Side-chain edits in an antibody against a DUF2007 protein

The target is a DUF2007 domain-containing protein from Hyphomicrobiales: MPQPHRVAVAYFQSRAEADEAWILLVSQGVDVAAMRIEPASAYGASACQLTLMLPTESERRLLDILLTSPAIRLDIHDARDWLDGG

The starting binder is an antibody Fv, its heavy (HC) and light (LC) chains each numbered sequentially: VH: QVQLVQSGAEVKKPGSSVKVSCKASGGTFDVYVISWVRQAPGQGLEWMGGILAYYDETNYAQKFQGRVTITADESTSTAYMELSSLRSEDTAVYYCARSFRPARLRSAFDIWGQGTMVTVSS VL: DIQMTQSPSTLSASVGDRVTITCRASQSISSSLAWYQQKPGKAPKLLIYKASTLQSGVPSRFSGSGSGTEFTLTISSLQPDDFATYYCQQDYDTPLTFGGGTKVEIK

This is the structural model for those sequences.
């Protein structure tokens, strides 16, 4: 099993936009256990963040999906830094 | 708290070149467009071009085509703008600015460097 | 290229005044317009994007309206911190272009 090397956090202005990205990622074979959606109220009352674990061999493909989405912000972290509470 | 920190002020002779750096810290660099915008003393703002390092894509305003080169070094999270064949009318503050959305050349800018004064005098 | 025309170029106002700044595009830009504040010696600061959406951390006395070719920035009650130069910017097409600026001065 490939291990995630990095973590992407994409921010959306609404839950609906985050759900749209989630559905597309699931359709591309991403395990729901590798993703979560949470409120991100620091970026707006309705804002949400989608956290996505990025396996090395699919990283480019998955990032391309996020880069074409309506995300208003995208942060990419080293998986070790993320687990340390980044 | 993404910050853009630019290299220091420069004084140049006409006909020479200048290369200004823009280092991003505290956030993600390569999936955003870094643009360069200049402002001559007492004048307005003028977009020169931008780079999206993740896709190695550059775009230049036609006015600067052939004189400006914008590059990026992902390993240091640094963008560069080089302007050649300098003239006195190139005297300006040069800003780098990050698009507010990922991967969008046509965008507003929510994060700006502090500016780099370039003075071209004979 | 899309030309952005701001008016007025200079505006004198007192604390508490309602201030309106206008930006006109040479062709329709839909709602692809941003407003910036710039103080002397400082970089521009984003206030509004998509014509009317307030950037996080910007006071609610700032508002934007318009679409197509005519846009306004309004400050509902001018504060001492608001004396600055304001720029509009279109992001509809390249080259990205800015208005000539509106300097808001103390009366």
């Amino acid at each position: 099993m490939p291990q995630p090397h990095r973590v992407a956090v994409a921010y959306f202005q609404s839950r609906a936009e985050a759900d749209e990205a989630w559905i597309l990622l699931v359709s591309q074979g991403v395990d729901v256990a590798a993703m979560r959606i949470e409120p991100a109220s620091a970026y707006g009352a309705s804002a949400c963040q989608l956290t996505l674990m990025l396996p090395t061999e699919s990283e480019r493909r998955l990032l391309d999906i996020l880069l074409t989405s309506p995300a208003i912000r995208l942060d990419i972290h080293d998986a070790r830094d993320w687990l340390d509470g980044g | 708290q993404v910050q853009l920190v630019q290299s220091g002020a420069e004084v140049k002779k006409p006909g020479s070149s200048v290369k200004v750096s823009c280092k991003a810290s505290g956030g993600t660099f390569d999936v955003y467009v870094i643009s360069w915008v200049r402002q001559a003393p007492g004048q307005g703002l003028e977009w020169m071009g931008g780079i999206l390092a993740y896709y190695d894509e550059t775009n230049y305003a036609q006015k600067f085509q052939g004189r400006v080169t914008i590059t990026a070094d992902e390993s240091t999270s640094t963008a560069y703008m080089e302007l050649s064949s300098l003239r006195s009318e190139d005297t300006a503050v040069y800003y780098c600015a990050r698009s507010f959305r990922p991967a969008r050349l046509r965008s507003a800018f929510d994060i700006w460097g502090q500016g780099t004064m370039v003075t071209v005098s004979s | 290229d899309i030309q952005m025309t701001q008016s007025p170029s200079t505006l004198s106002a007192s604390v508490g005044d309602r201030v309106t700044i206008t930006c006109r595009a040479s062709q329709s830009i839909s709602s692809s317009l941003a407003w910036y504040q710039q103080k002397p010696g400082k970089a521009p600061k984003l206030l509004i994007y998509k014509a009317s959406t307030l950037q996080s951390g910007v006071p609610s006395r700032f508002s934007g309206s318009g679409s197509g070719t005519e846009f306004t920035l309004t400050i509902s009650s001018l504060q001492p911190d608001d004396f600055a130069t304001y720029y509009c910017q279109q992001d509809y097409d390249t080259p990205l272009t800015f208005g000539g600026g509106t300097k808001v001065e103390i009366k």

Nothing here is measured; all structures and outcomes are predicted.

If this binder is edited by HC Y32I/R101L and LC S56M, it is predicted to bind the target far less strongly. HC Y32 and R101 originally hydrogen-bond to the backbone of target L74 and P70, respectively, while LC S56 only grazes target A42. The mutant has no reliable pose, but isoleucine and leucine side chains cannot form such bonds, which may explain the loss. The starting binder remains the working design.

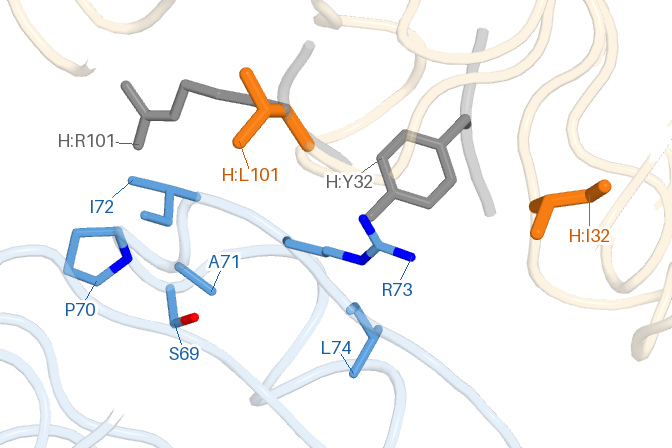
HC R101L and Y32I near target P70 and L74, with old side chains gray, new ones orange and target residues blue. Here and below, any dashes link polar atoms that lie close in one sampled model; the text counts only contacts that most of the models share.

Computed for HC T28R/Y55K/R104M: much weaker binding to the target. In the working design, HC T28 hydrogen-bonds to the backbone of target I76, HC Y55 to target D64, and HC R104 to the backbone of target L67 and S69. The mutant cannot be placed with confidence, and any of these disturbed anchors could be responsible.

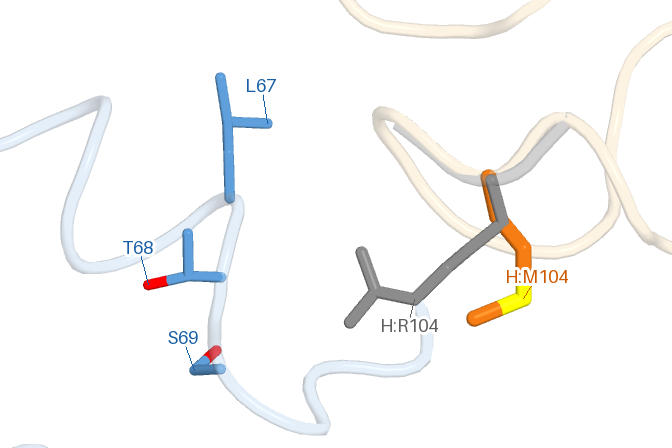
HC R104M, overlaid on the earlier pose, beside target L67, T68 and S69.

HC T28N/V31Q with LC S56G on the target: probable large impairment. HC V31 rests against target L67 and L74, a nonpolar surface that plausibly suits valine better than a glutamine amide. The threonine that holds target I76 is also replaced, and the mutant's uncertain pose leaves the cause open.

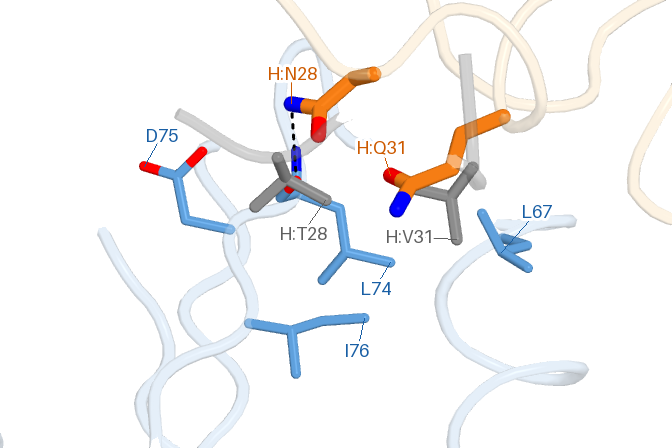
HC V31Q and T28N near target L67, L74 and I76.

If the binder is edited by HC I34T/Y55F/L105A, it is expected to bind far more strongly. Without its hydroxyl, HC F55 gives up the hydrogen bond to target D64, yet keeps packing against target R60, D64 and L67 and adds L63. Its neighbor HC Y54 leaves target L67 and gains hydrogen bonds to target E59 and the R60 backbone. A plain ring may seat better on this helix. HC positions 34 and 105 make no steady contact before or after, but could shape their loops, so the credit belongs to the set. This mutant becomes the working design.

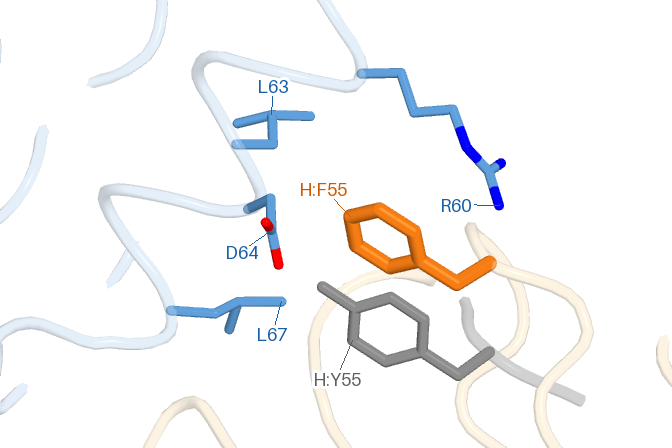
HC Y55F among target R60, L63, D64 and L67.

Computed for HC F55I/F100Y/R104M: much weaker binding. The edits remove the HC F55 ring from the target helix, enlarge HC F100 beside target I72, and take away the charge with which HC R104 now forms a salt bridge to target D64. Lost packing and charge pairing are reasonable suspects, though no dependable pose emerges.

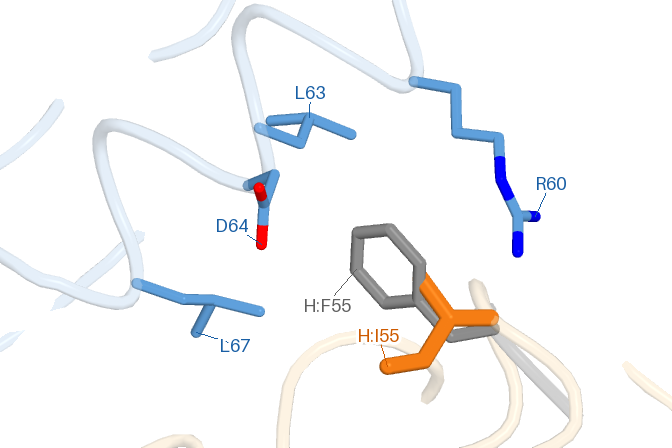
HC F55I, overlaid on the earlier pose, with target R60, L63, D64 and L67.

HC T28N/Y32M/F100I on the target: probable severe impairment. HC N28 still lies against target I76 but lacks threonine's bond to its backbone, and HC M32 loses tyrosine's bond to the backbone of target L74. HC I100 only skims target I72 and R73, while HC F55 slips off target L63. The result suggests that hydrogen bonds to this strand's backbone help position the antibody.

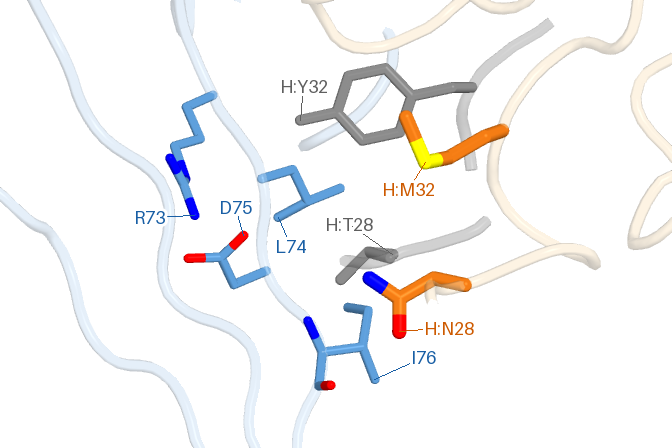
HC T28N and Y32M along target R73 to I76.

If the edits are HC T28S/Y54R/F100L, predicted binding falls sharply. HC Y54 lies across target E59, R60 and L63, where arginine would remove a ring and bring like charge toward target R60. Serine at HC 28 keeps a hydroxyl but lacks the methyl that may help packing on target I76. These are inferences, since the mutant's placement is unresolved.

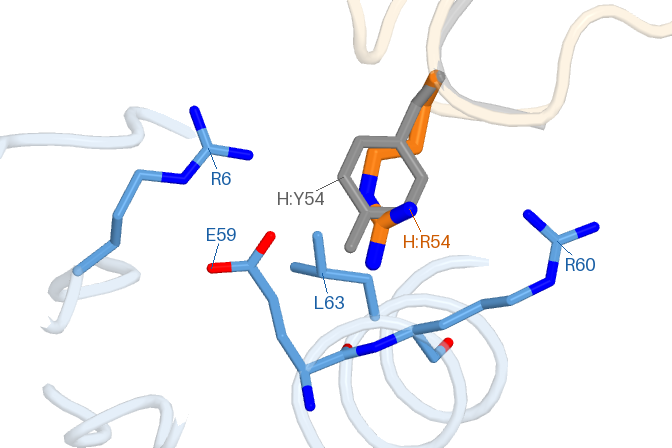
HC Y54R, overlaid on the earlier pose, near target E59, R60 and L63.

Computed for HC D30S/R106K with LC T94L: tighter binding to the target. HC K106 packs against target I72, where arginine had no steady contact, presumably using its flexible hydrocarbon stem. HC S30 gives up aspartate's marginal contact with target R6 and I76, and LC position 94 stays off the interface. The new packing is a plausible cause, although no edit is tested alone. All three are carried into the working design.

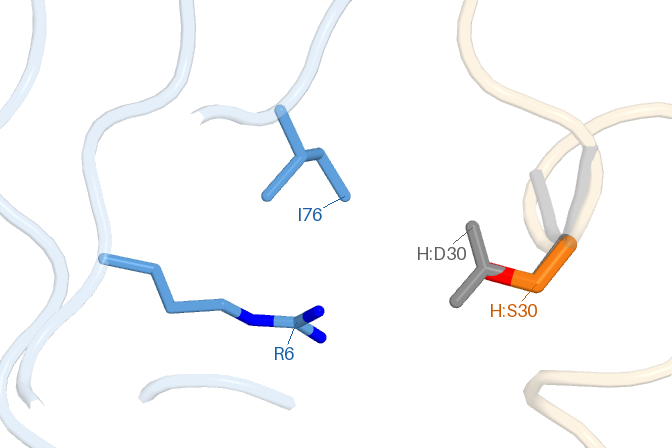
HC D30S near target R6 and I76.

HC F55Y/A105R/K106Y on the target: probable large impairment. HC Y55 regains its hydrogen bond to target D64 but stops packing on target L63 and D64, and HC Y54 loses its bond to the target R60 backbone. This largely mirrors the earlier change at HC 55, supporting a preference for phenylalanine. However, HC A105 and K106 rest on target P70 and I72 in the working design, and their bulkier replacements keep neither contact.

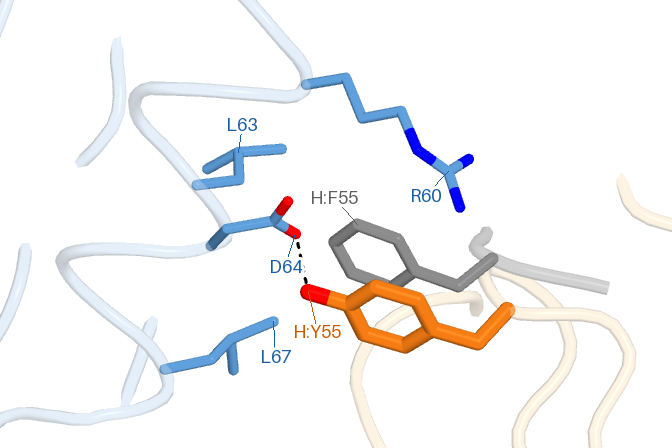
HC F55Y among target R60, L63, D64 and L67.

If the working design is edited by HC G27R/T28R and LC T53L, it is predicted to bind less strongly. HC R28 exchanges threonine's hold on target D75 and I76 for packing against target R73, whose positive charge probably repels it. HC R27 only brushes target I76 and H77, and LC L53 loses a faint contact with target Q13.

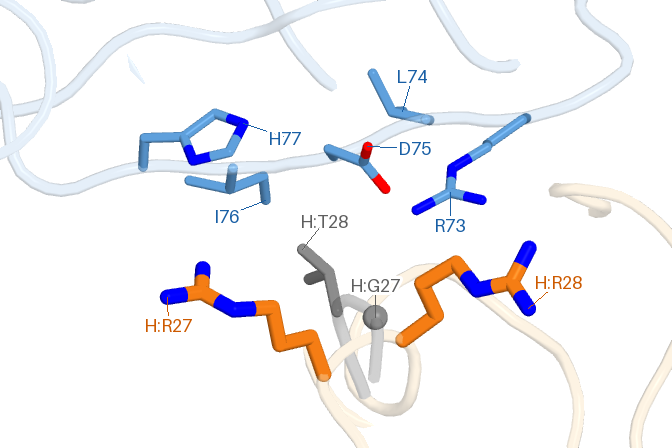
HC T28R and G27R along target R73 to H77.

Computed for HC A53T/F100S with LC L94K: far weaker binding. In the working design, HC F100 now packs against target L67, I72, R73 and L74, bridging helix and strand. Serine seems too small and polar to fill that space. The other edited positions have no steady target contact, but without a trustworthy mutant pose their indirect effects cannot be excluded.

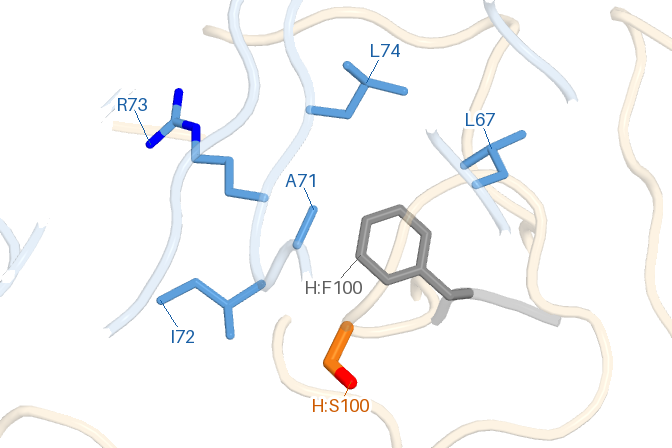
HC F100S, overlaid on the earlier pose, with target L67, I72, R73 and L74.

HC G27M/Y32R with LC Y49D on the target: probable major impairment. HC R32 preserves the hydrogen bond to the target L74 backbone but puts positive charge near target R73. LC D49 loses tyrosine's bond to target Q13, and HC Y54 loses its bond to the target R60 backbone. New packing by HC M27 on target I76 and HC P102 on target A71 apparently cannot compensate.

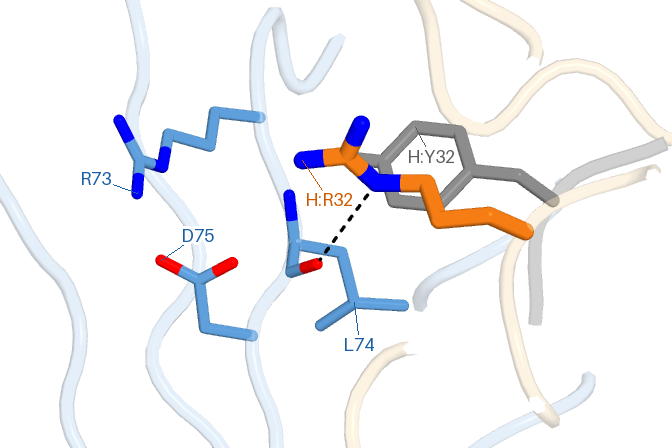
HC Y32R beside target R73, L74 and D75.

If the edits are HC V31W/Y32V/Y54N, the binder is expected to hold the target far less tightly. Tryptophan may crowd the site where HC V31 meets target L74 and I76. Valine cannot reproduce the HC Y32 bond to target L74, and asparagine is probably too short to span target E59, R60 and L63 as HC Y54 does. No convincing pose is available to separate these effects.

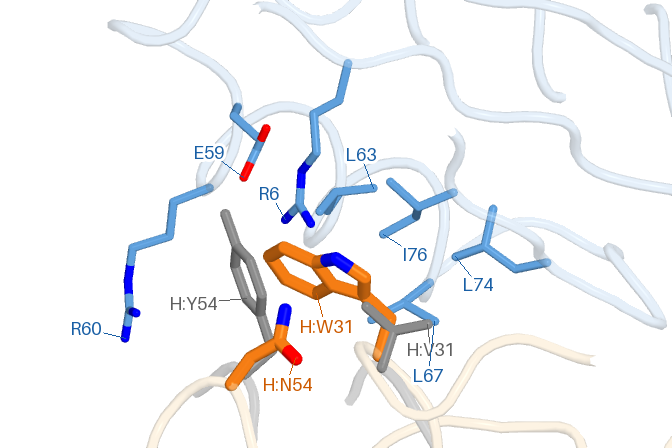
HC V31W and Y54N, overlaid on the earlier pose, near target E59, R60, L74 and I76.

Computed for HC T28K/F100Y with LC T53S: much weaker binding. Lysine replaces the threonine bonded to target I76 and may bring charge near target R73. Tyrosine adds a hydroxyl where HC F100 meets largely nonpolar neighbors, while LC T53 has only a glancing contact with target Q13 to lose. The mutant's pose is uncertain, so these readings are tentative.

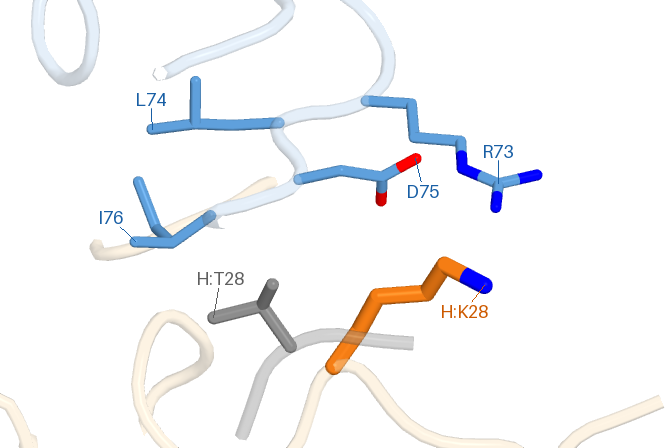
HC T28K along target R73 to I76.

HC G27N/K106I with LC Y49R on the target: probable large impairment. HC N27 packs on target D75 and I76 and hydrogen-bonds to target H77 and the I76 backbone. Yet HC T28 loses its own hold on target I76, so the gain looks partly like an exchange. HC I106 leaves target I72, LC R49 lacks the bond to target Q13, and HC Y54 loses its bond to the target R60 backbone.

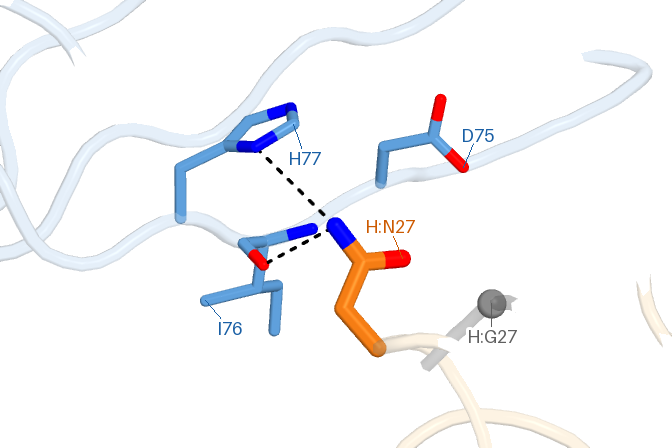
HC G27N near target D75, I76 and H77, with the old binder overlaid on the new pose.

The best design, predicted to bind far more strongly than the start, carries HC D30S/I34T/Y55F/L105A/R106K and LC T94L: VH: QVQLVQSGAEVKKPGSSVKVSCKASGGTFSVYVTSWVRQAPGQGLEWMGGILAYFDETNYAQKFQGRVTITADESTSTAYMELSSLRSEDTAVYYCARSFRPARAKSAFDIWGQGTMVTVSS VL: DIQMTQSPSTLSASVGDRVTITCRASQSISSSLAWYQQKPGKAPKLLIYKASTLQSGVPSRFSGSGSGTEFTLTISSLQPDDFATYYCQQDYDLPLTFGGGTKVEIK

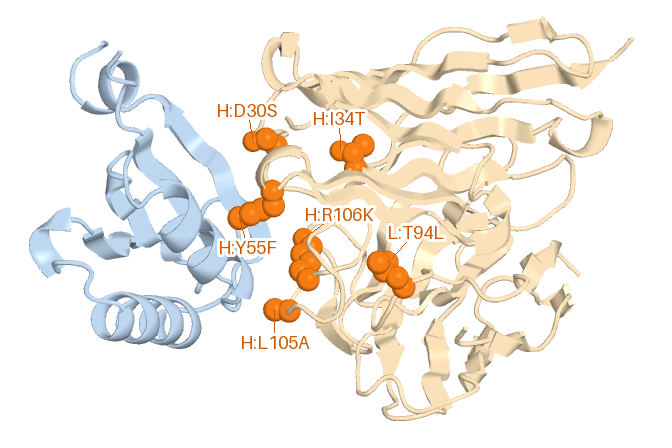
The final complex, with the target pale blue, the binder pale orange and side chains that differ from the start as orange spheres.

The predictions favor a binder that covers the target helix with aromatic rings and hydrogen-bonds to the adjacent strand's backbone. On the helix, this means tyrosine at HC 54 for target E59, R60 and L63, and phenylalanine at HC 55 for target R60, L63, D64 and L67. In the best design, HC R101 pairs with target D64 and HC R104 bonds to the target L67 backbone. On the strand, uncharged HC T28 and Y32 bond to target I76 and L74, with compact HC V31 packing on both. HC F100 spans helix and strand, small HC A105 meets target P70, flexible HC K106 meets target I72, and LC Y49 bonds to target Q13.

Because every mutant combines edits, these preferences are inferred. The predictions argue against positive charge at HC 28 or 32 near target R73, removal of the rings at HC 54, 55 or 100, added hydroxyls on the two phenylalanines, and new peripheral contacts that come at the cost of existing hydrogen bonds to the target backbone.